Ranking variants of a minibinder against CyaY

The target is the iron-sulfur cluster assembly protein CyaY from Buchnera aphidicola subsp. Baizongia pistaciae.

Target sequence: MKKNNSNPLKINEYHTLVNKLFLLIEENIDKNQEKCDIDCELHHNMLIINLNNTNQVIINKQESLKQIWLATKKNGYHFEYINKQWICNRTKKDFWNVLQESCVYQTNKCIQFLKNIY

Starting binder sequence: SGAVKAELARYLAEDPDQIFAAIVSAPSIPTLYEILASLKEIEGEPGLSKDKREFVRGAISFTKGMISYRKSQAAQN

Modelled complex:
Amino acid sequence: MKKNNSNPLKINEYHTLVNKLFLLIEENIDKNQEKCDIDCELHHNMLIINLNNTNQVIINKQESLKQIWLATKKNGYHFEYINKQWICNRTKKDFWNVLQESCVYQTNKCIQFLKNIY
Amino acid sequence: SGAVKAELARYLAEDPDQIFAAIVSAPSIPTLYEILASLKEIEGEPGLSKDKREFVRGAISFTKGMISYRKSQAAQN
Repeated sequence: MKKNNSNPLKINEYHTLVNKLFLLIEENIDKNQEKCDIDCELHHNMLIINLNNTNQVIINKQESLKQIWLATKKNGYHFEYINKQWICNRTKKDFWNVLQESCVYQTNKCIQFLKNIY
Repeated sequence: SGAVKAELARYLAEDPDQIFAAIVSAPSIPTLYEILASLKEIEGEPGLSKDKREFVRGAISFTKGMISYRKSQAAQN
């Protein structure tokens, strides 16, 4: 009889999921660059989202923990992959909700991120 | 120097996510180096739990990335 335990991510699965996540974020920002004062760049294991000239949202791969970290001047968040979602272990919010809140506050509601499932 | 270490150690004990905010809001590259040095001291402290030591290692990696990024931006001026 199998226990009702979640299987931990394998490292190759982590990389596949994170690469997909980063590509989706970059695509969302590319679609909004001409309308909003927002851009991003990849620097090693960090995706840096620049909002106006003074604010940043930084998304960092934490391979050893199989986590994604999101950091701003106000807060930091840790996300684990649970039930096919990146879920913050403190707030239980989905990654896309936290990203949206972090960017909308700083961009005066200019950008909307779409979790493109289809 | 000692004040930065004490603040980071308190964050680690009470609200580790504030360490990220401190790194992102650091006003200068020298401040990031001070944060980095403080985190390395905390990493070496006996009695630190395995989970906290691993978190501090991630914060060290993050701080190094931020230093590298800010240096690259300064070189573009």

All structures and outcomes here are computed, not measured in an experiment.

What do D17L and F55I do to the starting design? Binder D17 touches target G76, hydrogen-bonds to H78 and forms a salt bridge with R90, while binder F55 rests against target W69 and H78.

Prediction: Modelled affinity is about the same, so the start remains the best design so far. L17 keeps the same neighbours without the polar bonds, and I55 only grazes target W69. Neither original side chain appears indispensable.

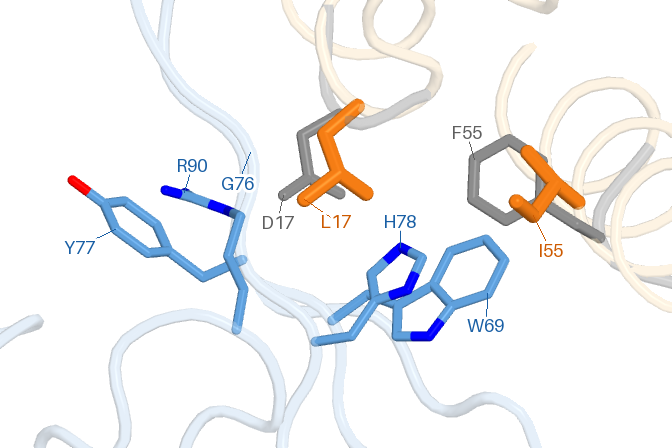
D17L and F55I near target W69, H78 and R90, with old side chains gray, new ones orange and target residues blue. Here and below, any dashes link polar atoms that lie close in one sampled model; the text goes by what most predictions agree on, which may be fewer bonds.

What follows from F20Y with G58E? Binder F20 lies against target W69, A71, G76 and H78, and binder G58 hydrogen-bonds through its backbone to target Q62.

Prediction: Predicted affinity probably decreases, and the pair is dropped. Y20 hydrogen-bonds to target Q62 but leaves G76 and H78. E58 meets target Q62 and W69 and bonds to S64, while binder F62 loses target A71. The new bonds may not repay the cost of partly burying polar groups.

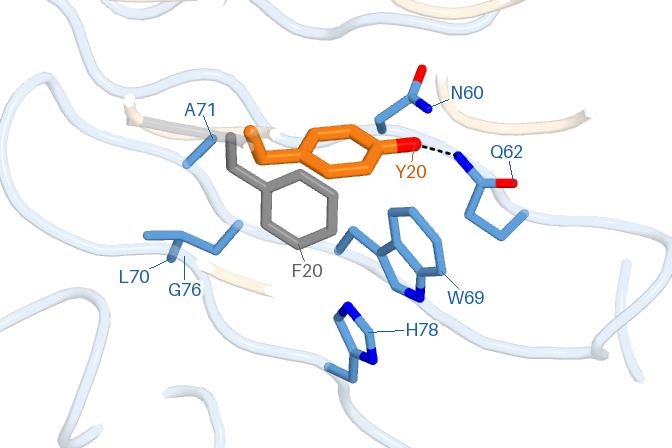
F20Y among target Q62, W69, A71 and H78.

How does the design respond to A13E and Q73K? Binder A13 has no steady contact with the target, and binder Q73 just brushes target E41.

Prediction: The variant comes out about level and is not kept. E13 also finds no steady partner. K73 forms a salt bridge with target E41, but binder Y69 stops packing against that glutamate and binder D17 loses its hydrogen bond to target H78, so gains and losses may cancel.

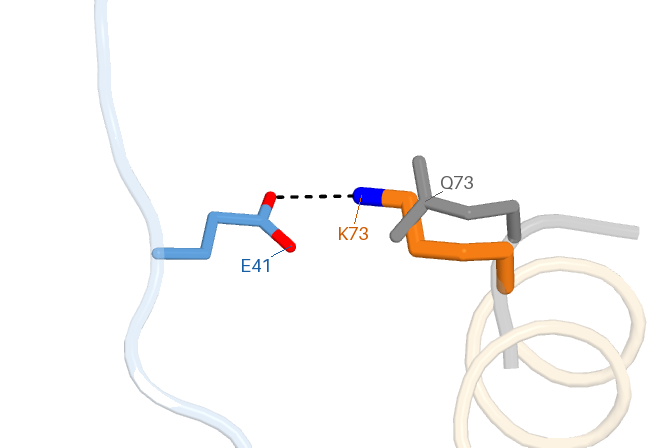
Q73K beside target E41.

What about F55S together with M66Y? Binder F55 touches target W69 and H78, while binder M66 sits on the hydrophobic target pair M46 and I58.

Prediction: Little change in affinity is expected, and neither edit is carried forward. S55 scarcely reaches target W69. Y66 keeps the methionine's partners and adds a hydrogen bond to target Q56, suggesting that a ring can cover this patch too.

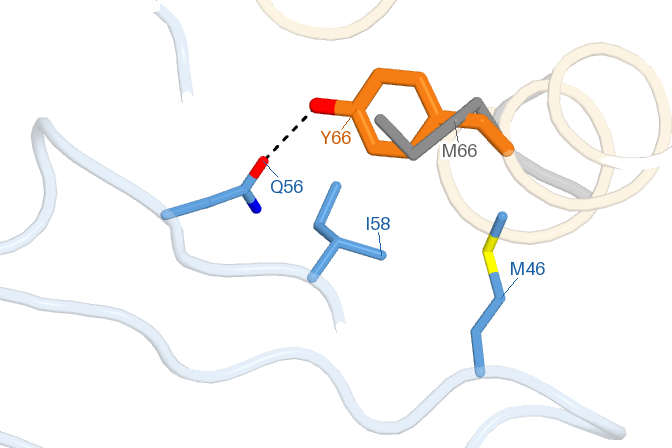
M66Y with target M46, Q56 and I58.

What happens with F62A and M66E? Both original binder residues lean on target M46 and I58, and F62 also reaches target N60 and A71.

Prediction: Predicted affinity decreases sharply, and the edits are discarded. The binder can no longer be placed with confidence, so new contacts cannot be read. Removing a ring and bringing a charge to the same nonpolar patch plausibly dismantles the core of the interface, though each edit's share is unknown.

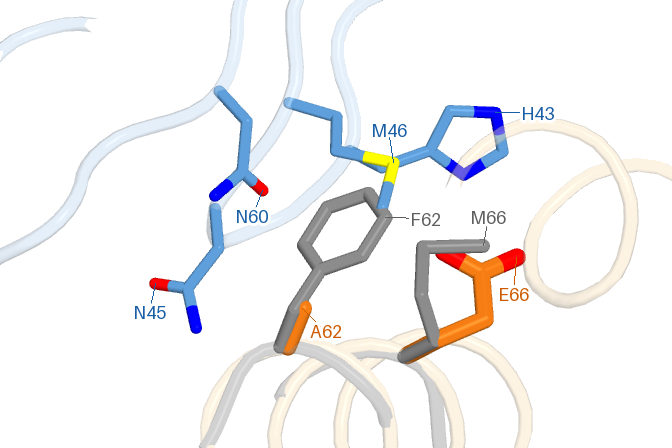
F62A and M66E near target H43, M46 and N60, with the old binder laid onto the new pose.

How do F20A and G58Q fare? The binder's F20 ring spans target W69, A71, G76 and H78, whereas its G58 offers only a backbone hydrogen bond to target Q62.

Prediction: This step roughly ties with the best design so far, which stays as it is. A20 retains only target W69. Q58 keeps the backbone bond, lies against target Q62, L65 and W69, and hydrogen-bonds to Q67 and H78. The glutamine may make up for the missing ring.

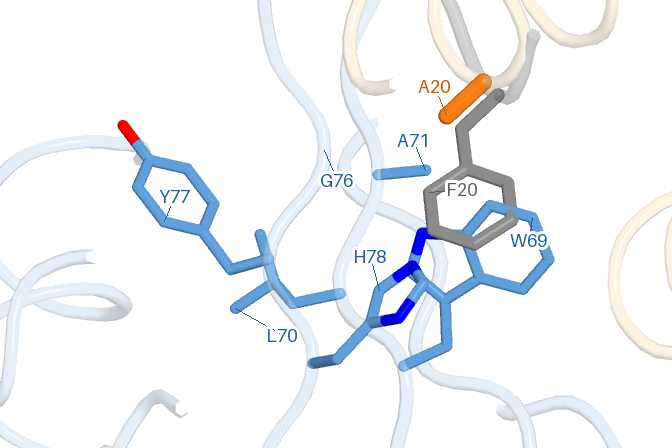
F20A facing target W69, A71, G76 and H78.

Where do D17G and A21N leave the design? Binder D17 bonds to target H78 and R90 and touches G76, and binder A21 touches target K74.

Prediction: It probably comes out behind, so the start is retained. N21 hydrogen-bonds to the target backbone at K74, N75 and G76, but G17 has only a faint contact with G76. Glycine may loosen the binder's helix, or asparagine may fit less comfortably than alanine.

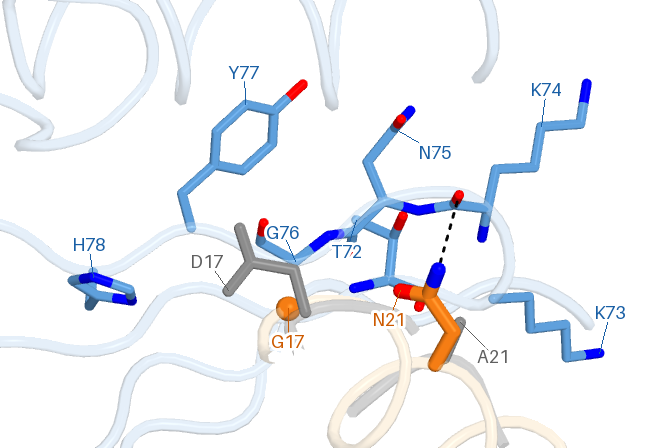
D17G and A21N along the target stretch from T72 to H78.

What is the effect of A21Y with F55M? Binder A21 sits by K74 in a target loop, and binder F55 by target W69 and H78.

Prediction: The pair is expected to reduce affinity greatly and is set aside. Y21 contacts target K73 and K74, and M55 keeps only target H78. Binder D17 loses its packing with target G76 and its bond to H78, and binder F62 loses target M46. Since other replacements of F55 are tolerated, a bulky tyrosine shifting the binder is the likelier cause, though it is not tested alone.

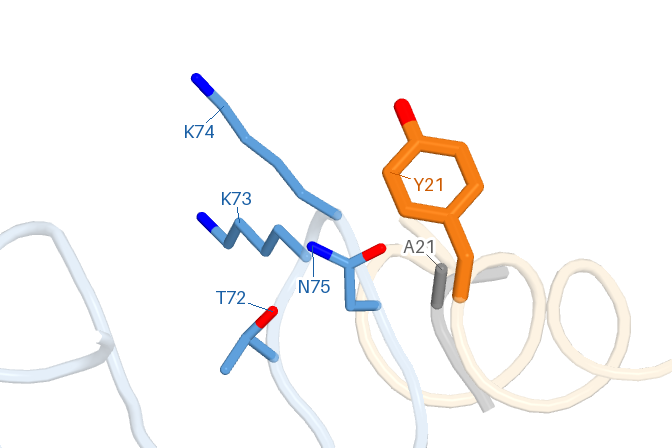
A21Y next to target T72, K73, K74 and N75.

What comes of E54D and S72L? Binder E54 rests on target L65, and binder S72 lightly touches target H43.

Prediction: Predicted affinity increases, making this the best design so far. D54 and L72 keep much the same contacts, while binder S68 now packs against target H43 as well as bonding to it. So small a difference does not clearly explain the gain, and neither edit can be credited alone.

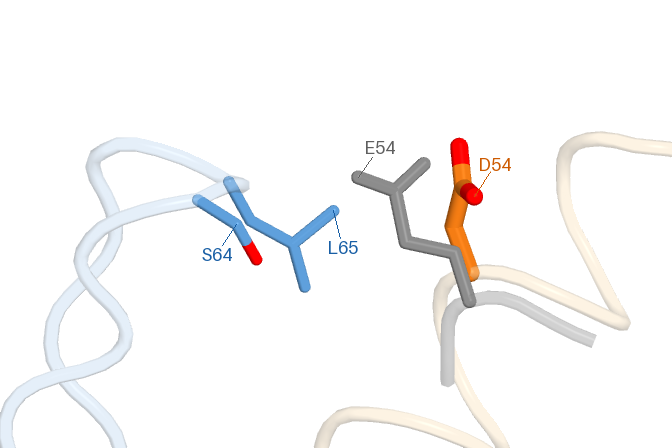
E54D beside target S64 and L65.

Building on that design, what does S25A do? Binder S25 lies against target K73.

Prediction: The edit is expected to enhance affinity and is carried forward. A25 touches the same lysine, so the contacts offer no explanation. Alanine favors a helix more than serine does, and its methyl group may better suit the lysine's hydrocarbon stem.

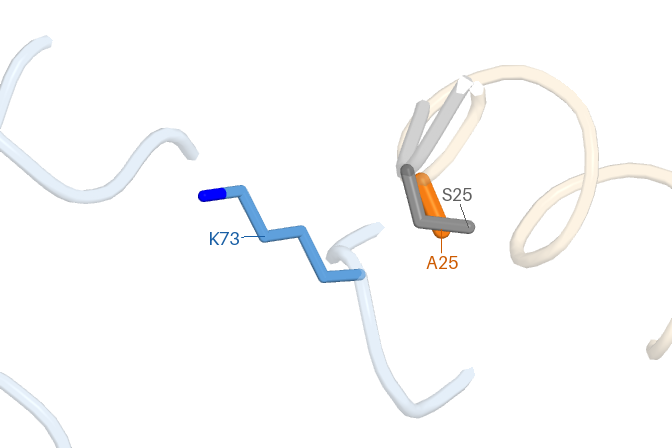
S25A next to target K73.

How does Q73K behave alone in this background? Binder Q73 again makes only glancing contact with target E41.

Prediction: Computed affinity hardly moves, so glutamine stays. The salt bridge to target E41 forms again, but binder D15 loses its own with target R90, and binder F20 and A59 lose target H78 and W69, respectively. A charge pair at the edge of the interface, competing with water, may simply be worth little.

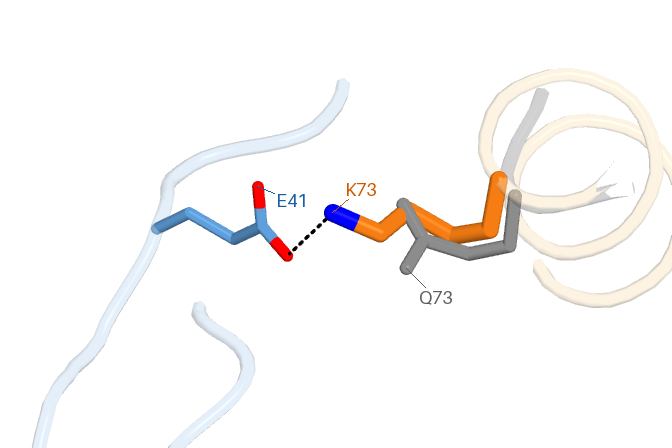
Q73K and target E41.

What do D51E and G65S change? Binder D51 has no steady target partner, and binder G65 skims target H43 and M46.

Prediction: The ranking is essentially unchanged, and both edits are left out. E51 just reaches target M1, while binder S65 and Y69 settle against target M46. There seems to be room for serine at position 65, without evident benefit.

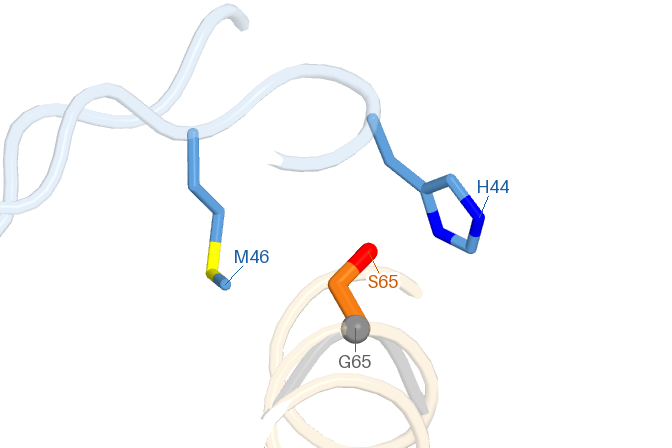
G65S near target H44 and M46.

How does A9S with F20I compare? Binder A9 makes no steady contact, and in the best design so far F20 touches target W69, G76, Y77 and H78.

Prediction: The pair comes out slightly ahead, and both edits are kept. S9 has no steady partner either, while I20 fits against target W69, A71 and G76. Binder D17 adds packing with target R90, and binder Y69 gains target M46 and a hydrogen bond to Q56, though binder A21 leaves target K74. A smaller hydrophobic side chain may let the helices seat better, but the edits are not separated.

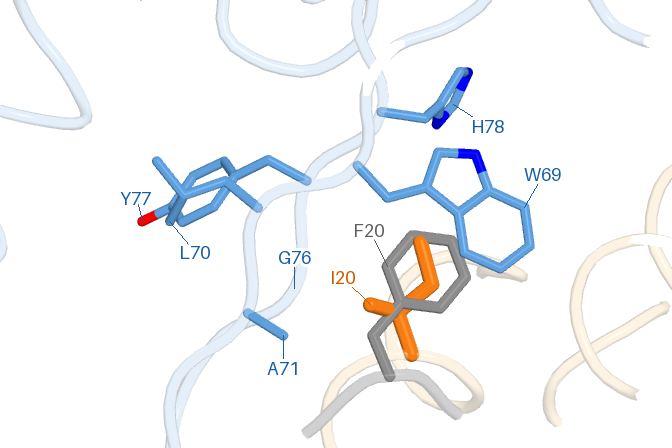
F20I among target W69, A71, G76 and H78.

What results from D17Q and Y69T? Binder D17 lies along target G76, Y77, H78 and R90, bonding to H78 and R90. Binder Y69 touches target E41, H43, M46 and I48, with hydrogen bonds to E41 and Q56 and a backbone bond to H43.

Prediction: Predicted affinity decreases steeply, and neither edit is adopted. Q17 has only a hydrogen bond to target R90, T69 touches only target H43, and binder D15 loses its salt bridge to R90. Because leucine is tolerated at position 17 in an earlier pair, losing the tyrosine probably matters more, although both edits may contribute.

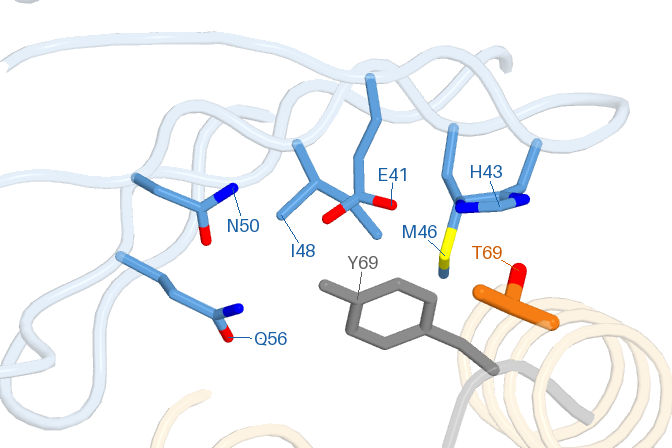
Y69T with target E41, H43, M46, I48 and Q56.

Which design ranks best overall? It carries A9S, F20I, S25A, E54D and S72L, and comes out far ahead of the start in the prediction, with a confidently modelled interface.

Final binder sequence: SGAVKAELSRYLAEDPDQIIAAIVAAPSIPTLYEILASLKEIEGEPGLSKDKRDFVRGAISFTKGMISYRKLQAAQN

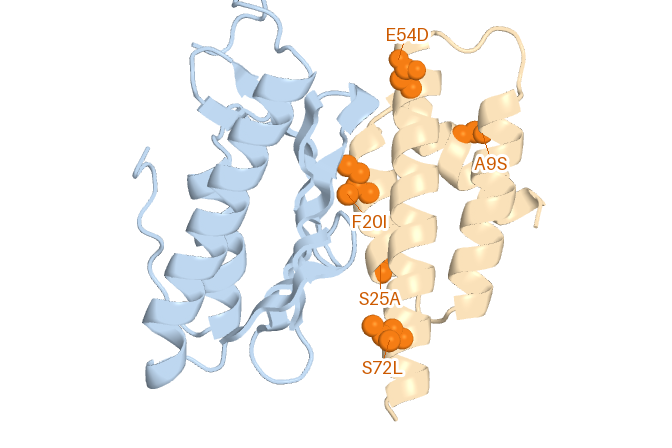
The whole final complex, with the target pale blue, the binder pale orange and side chains that differ from the start as orange spheres.

What does this target want from a binder? The predictions favor large, mostly nonpolar side chains over target M46, I58 and A71: phenylalanine at binder position 62 and methionine or tyrosine at 66, supported by V24. They also favor tyrosine at 69, combining ring packing with hydrogen bonds to target E41 and Q56. Facing the target loop around K73, alanine suits binder positions 21 and 25, while isoleucine at 20 is enough beside target W69. Binder D15 and D17 complement target R90, though D17 appears replaceable, and D54 and L72 are favored as a pair.

The predictions argue against removing the ring at binder position 62 while charging 66 and, on evidence from paired edits, against shortening Y69 or putting a bulky residue at 21. Extra hydrogen bonds and salt bridges do not by themselves promise higher predicted affinity, especially when existing packing is lost along the way.